Mutating an antibody Fv against Gp85

The target was Gp85 from Ormenosvirus, and the sequence used may represent a single domain of the protein. Its binding site lay across several strands and the nearby loops and helices, where polar and charged side chains sat beside hydrophobic ones.

Target sequence: MVFQHGDVYHYQQYKGFINWVGKEYITLCIRQTLKEDRLQLDSKSKYVQVNVCIFPQNWDKLIKSNETLSDIFP

Starting heavy and light chains: VH: QVQLVQSGAEVKKPGASVKVSCKASGYTFTDYDINWVRQAPGQGLEWMGLIMFELGQKNYAQKLQGRVTMTTDTSTSTAYMELRSLRSDDTAVYYCARYDIGGTLAYWGQGTLVTVSS VL: DIQMTQSPSSLSASVGDRVTITCKASQNTYKDLGWYQQKPGKAPKRLIYSASNLDSGVPSRFSGSGSGTEFTLTISNLQPEDFATYYCQQEYDFTTTFGQGTKLEIK

In silico complex, binder last:
Amino acid sequence: MVFQHGDVYHYQQYKGFINWVGKEYITLCIRQTLKEDRLQLDSKSKYVQVNVCIFPQNWDKLIKSNETLSDIFP
Amino acid sequence: QVQLVQSGAEVKKPGASVKVSCKASGYTFTDYDINWVRQAPGQGLEWMGLIMFELGQKNYAQKLQGRVTMTTDTSTSTAYMELRSLRSDDTAVYYCARYDIGGTLAYWGQGTLVTVSS
Amino acid sequence: DIQMTQSPSSLSASVGDRVTITCKASQNTYKDLGWYQQKPGKAPKRLIYSASNLDSGVPSRFSGSGSGTEFTLTISNLQPEDFATYYCQQEYDFTTTFGQGTKLEIK
């Protein structure tokens, strides 16, 4: 299975995008919100995210969506 | 195949507590979140909250904060909802329901009537 | 929190009619919308997930459409068993919100 950053999947009740691809697991970002202005000044990202780690034994439970990242988050 | 079976009806007095159980079968209990939803007689559906297994968190409806506790026993695949300081307007049918695709509720328990009267 | 508003709150119709129920969200949540049917004394039954996908065993006379903040459930060729209460539902920020319901009664 080949994962690419930004691709949208369903996992159980969640829908999100591939946020990180590693040797031992991937992360699916299921929520993304804009940080308060003061937090953005000292951060590599302007967003606060909720990520789910998905290990290889569960990769067959991922269902790819044809939606884009902008279709699911602002 | 997926089944949610709830505990029986209860009659309570104002000020008491009630704990409703929901036993799940036909799937891996911790793979999907259990929601609690209630419905007062003649009224619509009111979401009460959930336990999020993957995230390890609980989220309760704002109006019920401080009065509700949701727990699970994974060894018996059972979810529990406890509502404290009962009032007459807590009279309702209480449902457990499991999340499915898109955050919709595909599977529901049969409902548990809780009557609060003096 | 998302507010879900259904219209109408109730309607009367005859067997064979076509009816439309509308659900509006207070803001775009980018989450799927569900439709549920409930008969007296019974738990709700999911009819539609992801706005337009019929659940298994749901007759094709049911259809859903819409995106963003406005969604519709359409029931064509009404049958006696379709007289029930209908709810829409969305999830946002791990919080579920239902519409207030639409009671469909026989005329």
């Amino acid at each position: 299975m080949v994962f690419q950053h930004g691709d949208v999947y369903h996992y159980q009740q969640y829908k999100g995008f591939i946020n990180w691809v590693g040797k031992e697991y991937i992360t699916l970002c299921i929520r993304q919100t804009l940080k308060e202005d003061r937090l953005q000044l000292d951060s590599k990202s302007k967003y606060v995210q909720v990520n789910v780690c998905i290990f290889p034994q569960n990769w067959d439970k991922l269902i790819k969506s044809n939606e884009t990242l902008s279709d699911i988050f602002p | 195949q997926v089944q949610l079976v709830q505990s029986g009806a209860e009659v309570k007095k104002p000020g008491a507590s009630v704990k409703v159980s929901c036993k799940a079968s036909g799937y891996t209990f911790t793979d999907y979140d259990i929601n609690w939803v209630r419905q007062a007689p003649g009224q619509g559906l009111e979401w009460m909250g959930l336990i999020m297994f993957e995230l390890g968190q609980k989220n309760y409806a704002q109006k019920l904060q401080g009065r509700v506790t949701m727990t699970t026993d994974t060894s018996t695949s059972t979810a529990y909802m406890e509502l404290r300081s009962l009032r007459s307007d807590d009279t309702a049918v209480y449902y457990c329901a499991r999340y499915d695709i898109g955050g919709t509720l595909a599977y529901w328990g049969q409902g548990t009537l809780v009557t609060v009267s003096s | 929190d998302i507010q879900m508003t259904q219209s109408p709150s109730s309607l009367s119709a005859s067997v064979g009619d076509r009816v439309t129920i509308t659900c509006k969200a207070s803001q775009n949540t980018y989450k799927d919308l569900g439709w549920y049917q409930q008969k007296p004394g019974k738990a709700p039954k999911r009819l539609i997930y992801s706005a337009s996908n019929l659940d298994s065993g749901v007759p094709s006379r049911f259809s859903g459409s819409g995106s963003g903040t406005e969604f519709t459930l359409t029931i064509s060729n009404l049958q006696p068993e379709d007289f029930a209460t209908y709810y829409c539902q969305q999830e946002y920020d791990f919080t579920t919100t239902f519409g207030q319901g639409t009671k469909l009664e026989i005329k």

Every structure and every effect on binding described here was computed rather than measured. Residues are numbered sequentially along each chain, without an antibody numbering scheme.

In the starting model, heavy CDR-H1 met target Q12, Q13 and K61, CDR-H2 lay against target Y14, V50 and V52, and CDR-H3 touched target H10 and Q13. The light chain reached target K15, I30, R31 and D71. Each trial mutated the running best, which at first was this starting design.

1. For the heavy D31->Y variant, binding was expected to be weaker than the running best's. In CDR-H1, the aspartate had made a backbone hydrogen bond to target Q12 and a salt bridge with target K61. The variant could not be placed reliably on the target, so its contacts were unknown, but a bulky, neutral tyrosine could not have kept that charge pairing.

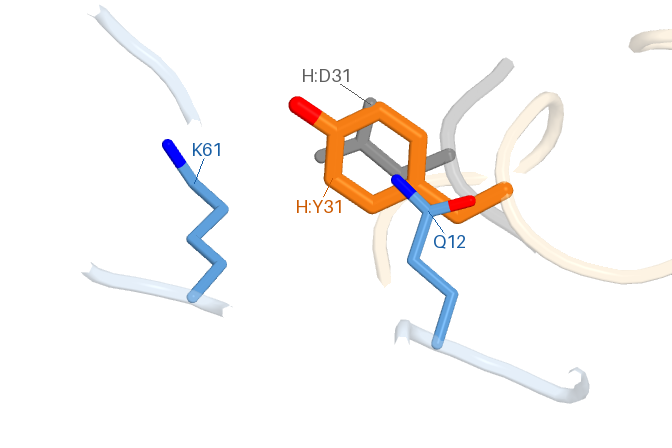
Heavy D31->Y is shown with the old side chain in gray, the new one in orange, and target Q12 and K61 in blue. Throughout, dashed lines are the polar contacts of just the one model drawn; the description keeps to bonds found in a majority of the models.

2. Relative to the running best, heavy D31->S + heavy L55->I + light F94->E was predicted to make the Fv a poorer binder. Heavy D31 had paired with target K61, heavy L55 in CDR-H2 had touched target V50, and light F94 in CDR-L3 had rested on target I30. No trustworthy arrangement emerged for the variant. Removing a salt bridge, reshaping a hydrophobic contact and putting a charge beside an isoleucine were all plausible costs, and the trial could not separate them.

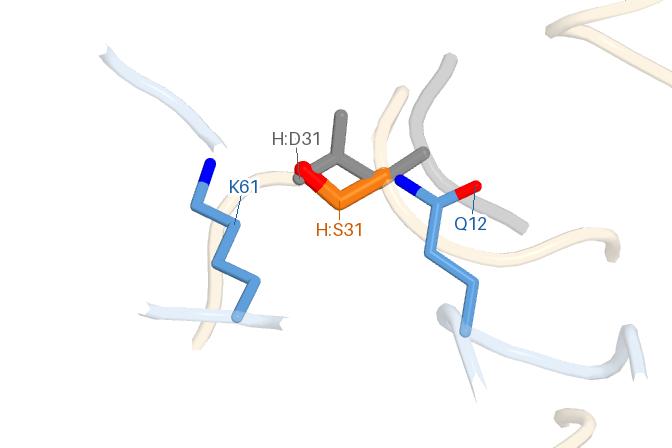
Heavy D31->S is shown with target Q12 and K61.

3. With heavy L55->F, the modelled association was favored over that of the running best, and the mutation was kept. Where leucine had touched only target V50, phenylalanine also reached target Y14 and I30, suggesting that the broad ring covered this hydrophobic patch more fully. Elsewhere, light Y30 gained a backbone hydrogen bond to target K15, while heavy E54 lost contact with target Y14.

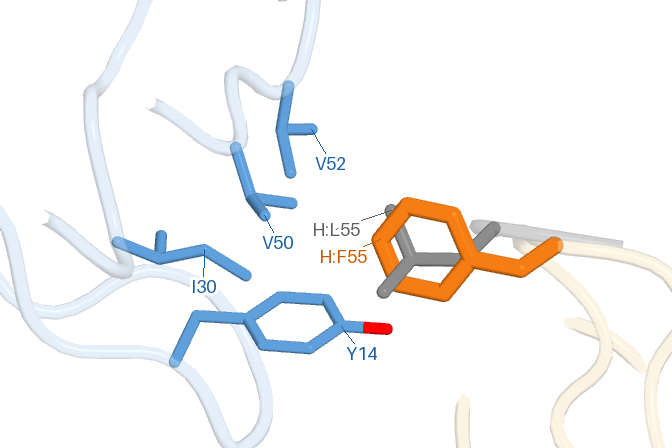
Heavy L55->F is shown among target Y14, I30, V50 and V52.

4. For light Y30->I, binding was expected to be on par with the running best's, and the mutation was not adopted. The CDR-L1 tyrosine had by now lain against target I72 and P74, besides making its backbone hydrogen bond to target K15. Isoleucine retained only the I72 contact, so the tyrosine's other interactions apparently brought little net benefit.

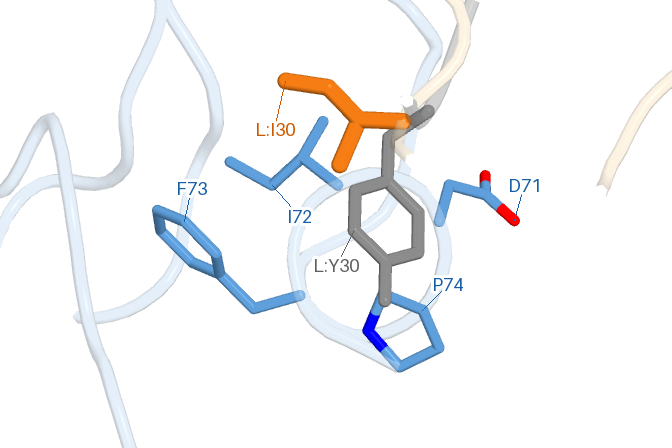
Light Y30->I is shown beside target D71, I72, F73 and P74.

5. Heavy D33->T made the Fv a far poorer predicted binder than the running best. This CDR-H1 aspartate had formed a hydrogen bond with target Q13, and the variant gave no dependable model of the complex. Threonine can also form hydrogen bonds, but its neutral, branched side chain may have lacked the reach or charge needed here.

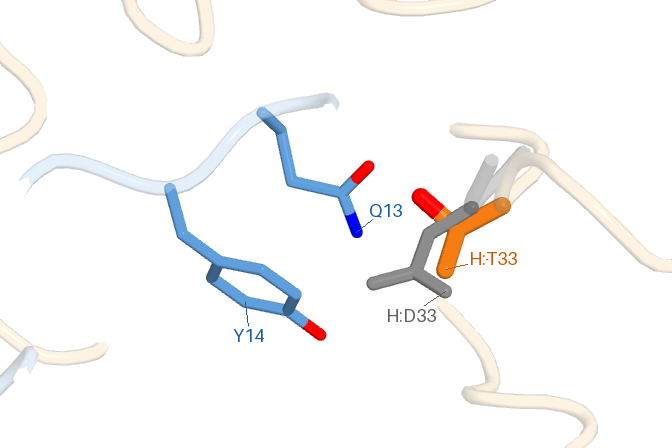
Heavy D33->T is laid onto the earlier design's pose, with target Q13 and Y14.

6. With heavy D33->S, the computed association was strongly disfavored relative to the running best. Again the Fv's position on the target was uncertain. Because unbranched serine fared badly too, crowding by threonine's methyl group was an unlikely explanation on its own. Both results pointed to the carboxylate as the better partner for the amide of target Q13.

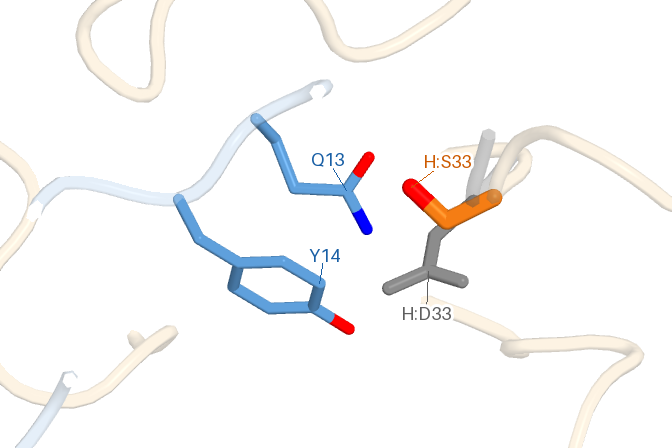
Heavy D33->S is laid onto the earlier design's pose, with target Q13 and Y14.

7. For light Y30->L, binding was expected to be stronger than the running best's, and leucine was carried forward. It gave up the backbone hydrogen bond to target K15 but stayed against both target I72 and P74. Isoleucine, which is the same size, had missed P74, so the position of the branch probably mattered. Heavy E54 also regained target Y14, while light D32 came near the like-charged target E67, a possible repulsion.

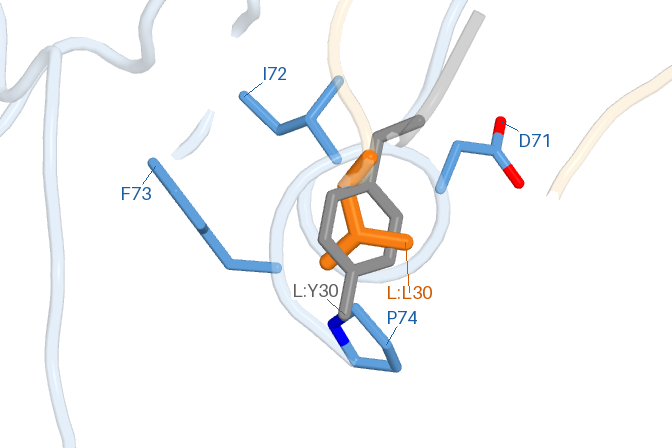
Light Y30->L is shown beside target D71, I72, F73 and P74.

8. Relative to the running best, heavy Y99->M gave a poorer binder in the prediction. At this CDR-H3 position, methionine lay against target Q13 just as tyrosine had. The losses appeared elsewhere: the salt bridge from heavy D31 to target K61, the contact of heavy E54 with target Y14, and the main-chain hydrogen bond between heavy G103 and target Q13. In this setting, the ring may have helped to position the surrounding loops.

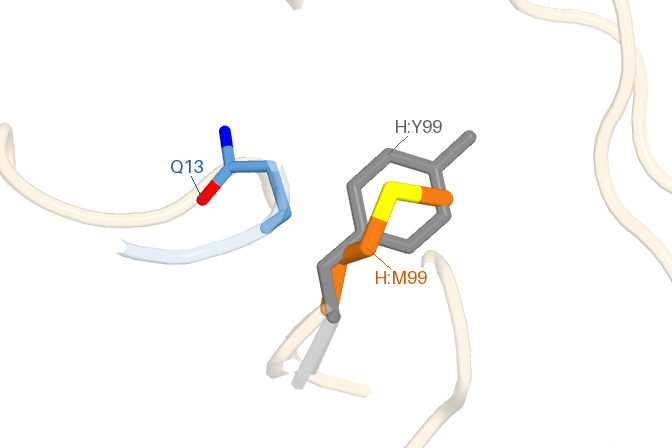
Heavy Y99->M is shown with target Q13.

9. For the Fv carrying heavy F55->Y, association was predicted to be much less favorable than for the running best. Phenylalanine had nestled against target Y14, I30 and V50, whereas the tyrosine variant had no reliable bound structure. The only chemical addition was a hydroxyl, which may have been too bulky or too polar to bury in that patch.

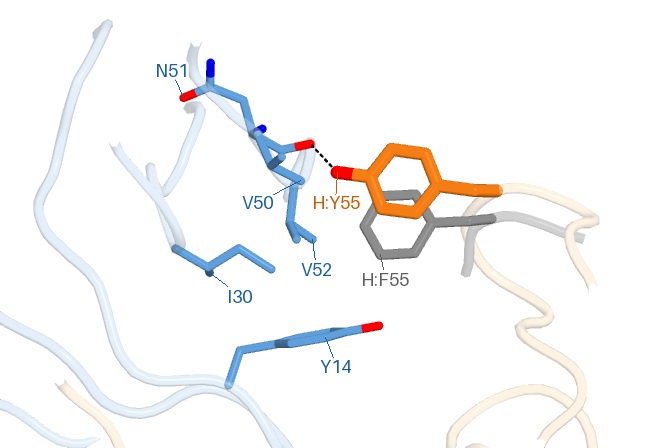
Heavy F55->Y is shown among target Y14, I30, V50, N51 and V52.

10. For heavy G103->T, binding was expected to be far weaker than the running best's. The CDR-H3 glycine had shared a main-chain hydrogen bond with target Q13. With no credible placement for the variant, the cause remained open, although a side chain that branches right next to the backbone could have disturbed this close approach.

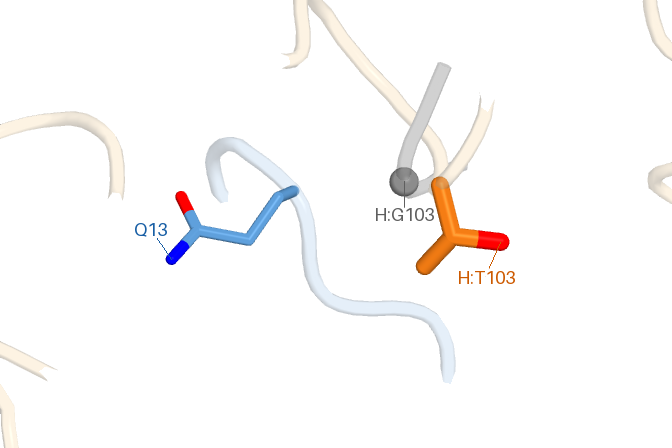
Heavy G103->T is shown with target Q13.

11. Heavy I101->L was computed to make the Fv a poorer binder than the running best. Isoleucine in CDR-H3 had sat against target H10, but leucine only grazed target H10, Q12 and Q13. The preference was the reverse of that at light position 30, which suggested that local shape, more than hydrophobicity, decided between the two isomers.

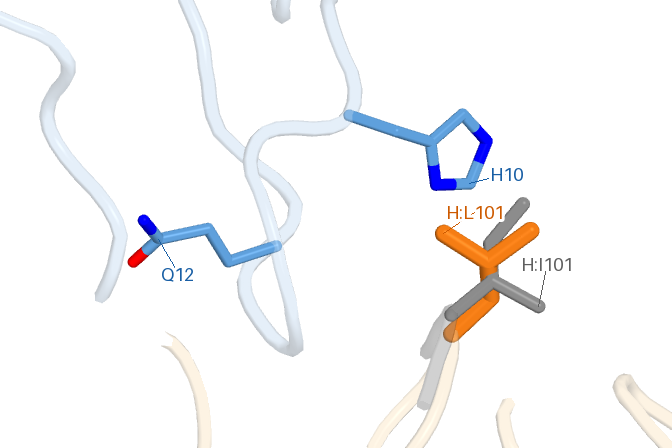
Heavy I101->L is shown with target H10 and Q12.

12. With heavy G103->E, the predicted association was favored over that of the running best, and the variant took its place. Glutamate preserved the main-chain hydrogen bond with target Q13, added packing against that residue, and formed a salt bridge with target R31. Light D32 was also no longer close to target E67, although heavy E54 and F55 both lost target Y14. The position therefore did not require glycine. Unlike threonine, glutamate is unbranched near the backbone, which probably let it fit while carrying its charge out to the arginine.

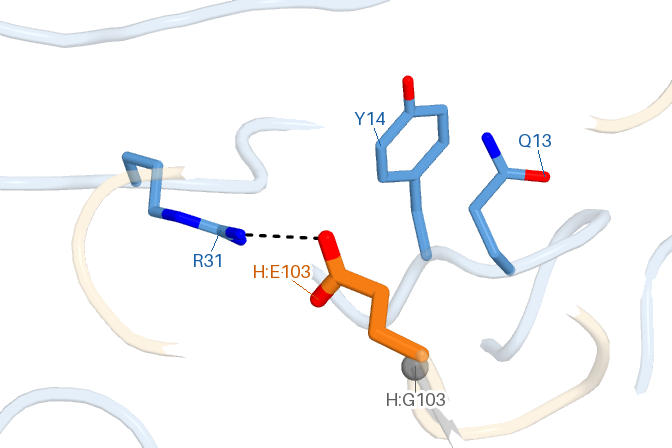
Heavy G103->E is shown with target Q13, Y14 and R31.

13. For heavy Y99->M, now in the presence of heavy E103, binding was again expected to be weaker than the running best's. Methionine kept the contact with target Q13, and heavy E54 and F55 even recovered target Y14. These contacts did not explain the decline.

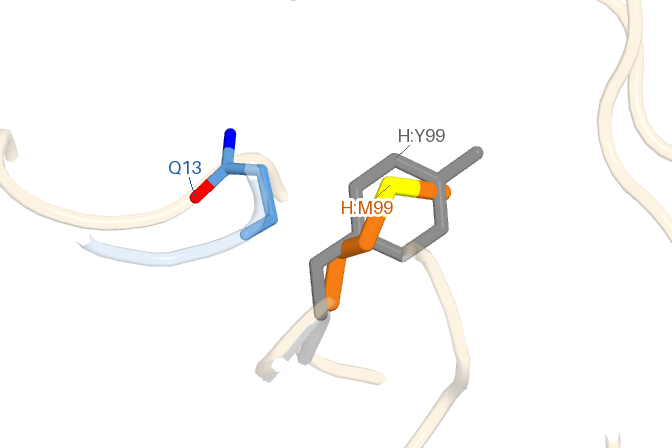
Heavy Y99->M is shown next to target Q13.

14. Relative to the running best, heavy D100->G gave a roughly equivalent predicted binder and was not retained. Aspartate and glycine alike only brushed target Q12 and Q13. Despite its place in CDR-H3, this side chain seemed to contribute little.

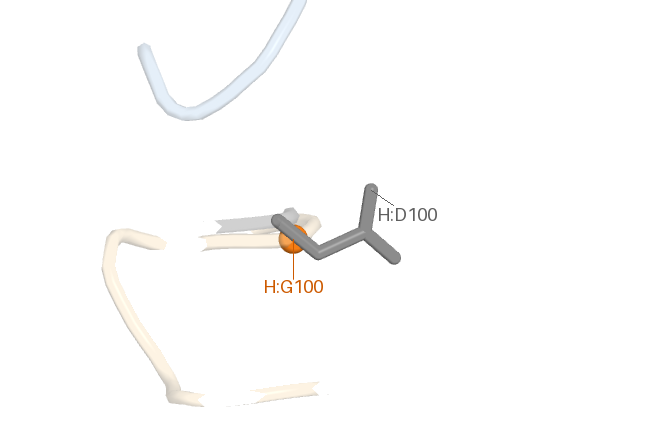
Heavy D100->G is shown with no target residue near enough to draw.

15. With heavy D100->G + light D55->A + light E91->H, the modelled association was on par with that of the running best, which stayed unchanged. Heavy position 100 remained at the fringe of the interface, and light position 55 in CDR-L2 had no consistent target contact before or after. In CDR-L3, light E91 had formed a salt bridge with target R31, which histidine scarcely reached. Heavy E103 meanwhile gained contact with target Y14. Either the light-chain salt bridge was dispensable or the other changes offset its loss.

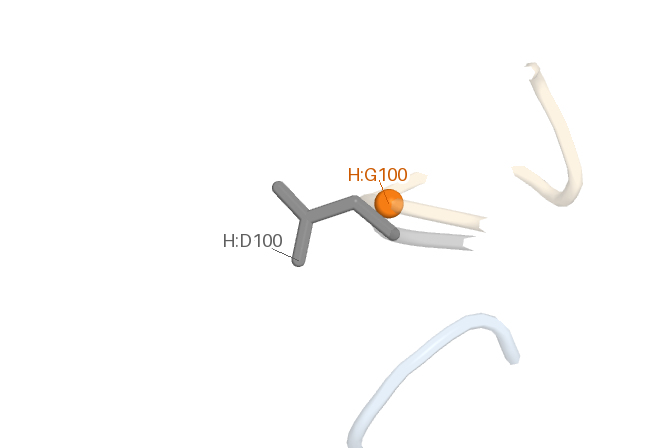
Heavy D100->G is seen in close-up, with no target residue in drawing range.

16. For heavy F55->N, binding was expected to be far weaker than the running best's. Phenylalanine had covered target I30 and V50, but the small, polar asparagine made no lasting contact. Light F94 picked up target V50, evidently without making up the difference. Together with the leucine and tyrosine results, this suggested that heavy position 55 was best filled by a large, wholly nonpolar side chain.

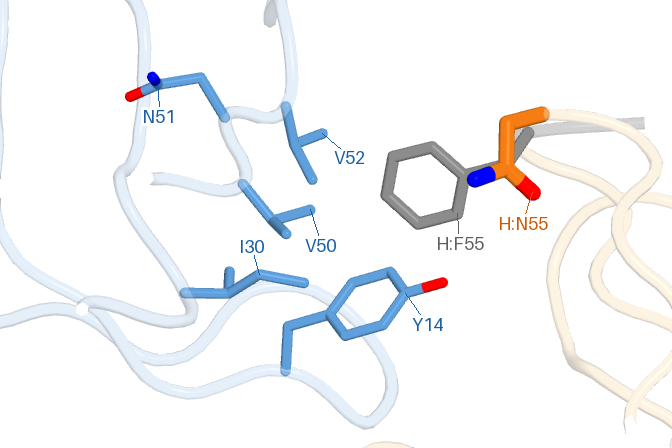
Heavy F55->N is shown among target Y14, I30, V50, N51 and V52.

17. Relative to the running best, heavy Y99->M + light T29->I + light E91->H was predicted to make the Fv a better binder, and all three mutations were kept. Heavy M99 still lay against target Q13, and light position 29 in CDR-L1 had no persistent target contact with either side chain. Light H91 replaced the salt bridge to target R31 with a backbone hydrogen bond. Heavy E54 and F55 regained target Y14, and F55 also reached target V52, while light L30 lost target P74. No single mutation could be credited. Since heavy Y99->M had twice been unfavorable alone, its partners presumably altered or outweighed its effect.

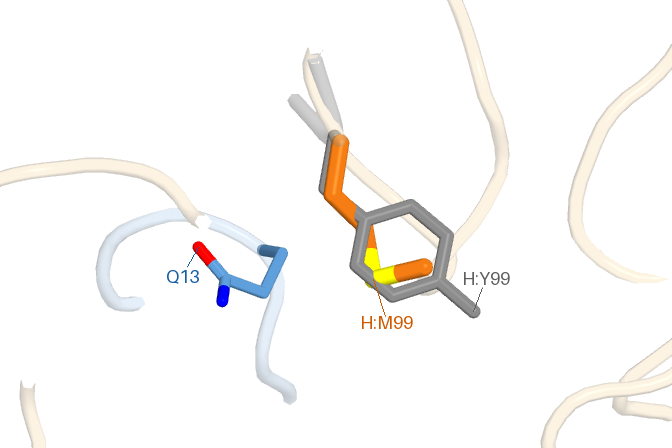
Heavy Y99->M is shown alongside target Q13.

The design from trial 17 was the best overall and was predicted to bind far better than the starting Fv. It carried heavy L55->F + Y99->M + G103->E and light T29->I + Y30->L + E91->H, and its interface was modelled with confidence.

Final heavy and light chains: VH: QVQLVQSGAEVKKPGASVKVSCKASGYTFTDYDINWVRQAPGQGLEWMGLIMFEFGQKNYAQKLQGRVTMTTDTSTSTAYMELRSLRSDDTAVYYCARMDIGETLAYWGQGTLVTVSS VL: DIQMTQSPSSLSASVGDRVTITCKASQNILKDLGWYQQKPGKAPKRLIYSASNLDSGVPSRFSGSGSGTEFTLTISNLQPEDFATYYCQQHYDFTTTFGQGTKLEIK

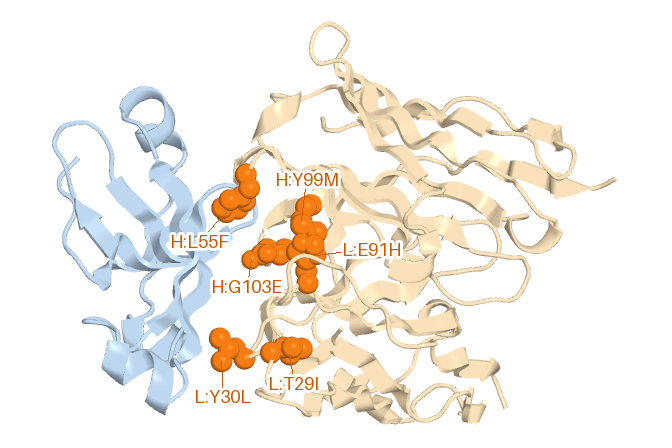
The whole final complex is shown with the target in pale blue, the binder in pale orange, and the side chains that differ from the start as orange spheres.

Against Gp85, the predictions favored a close polar fit around target Q12 and Q13. Heavy D33 hydrogen-bonded to Q13, the main chain of heavy G102 and E103 paired with that residue's backbone, and heavy D31 engaged both Q12 and target K61. Target R31 was best served by a salt bridge from heavy E103, accompanied in the final model by backbone hydrogen bonds from light H91 and Y92.

The hydrophobic surfaces favored particular shapes. Phenylalanine at heavy position 55 covered target Y14, I30, V50 and V52, with light F94 sharing the patch, and isoleucine suited heavy position 101 against target H10. Leucine did best at light position 30, along the stretch from target I72 to P74, where it ended up on F73.

The predictions argued against replacing either CDR-H1 aspartate, adding polarity at heavy position 55, or placing leucine at heavy position 101 or threonine at heavy position 103. At heavy position 99, they favored methionine over tyrosine only when it came together with light I29 and H91.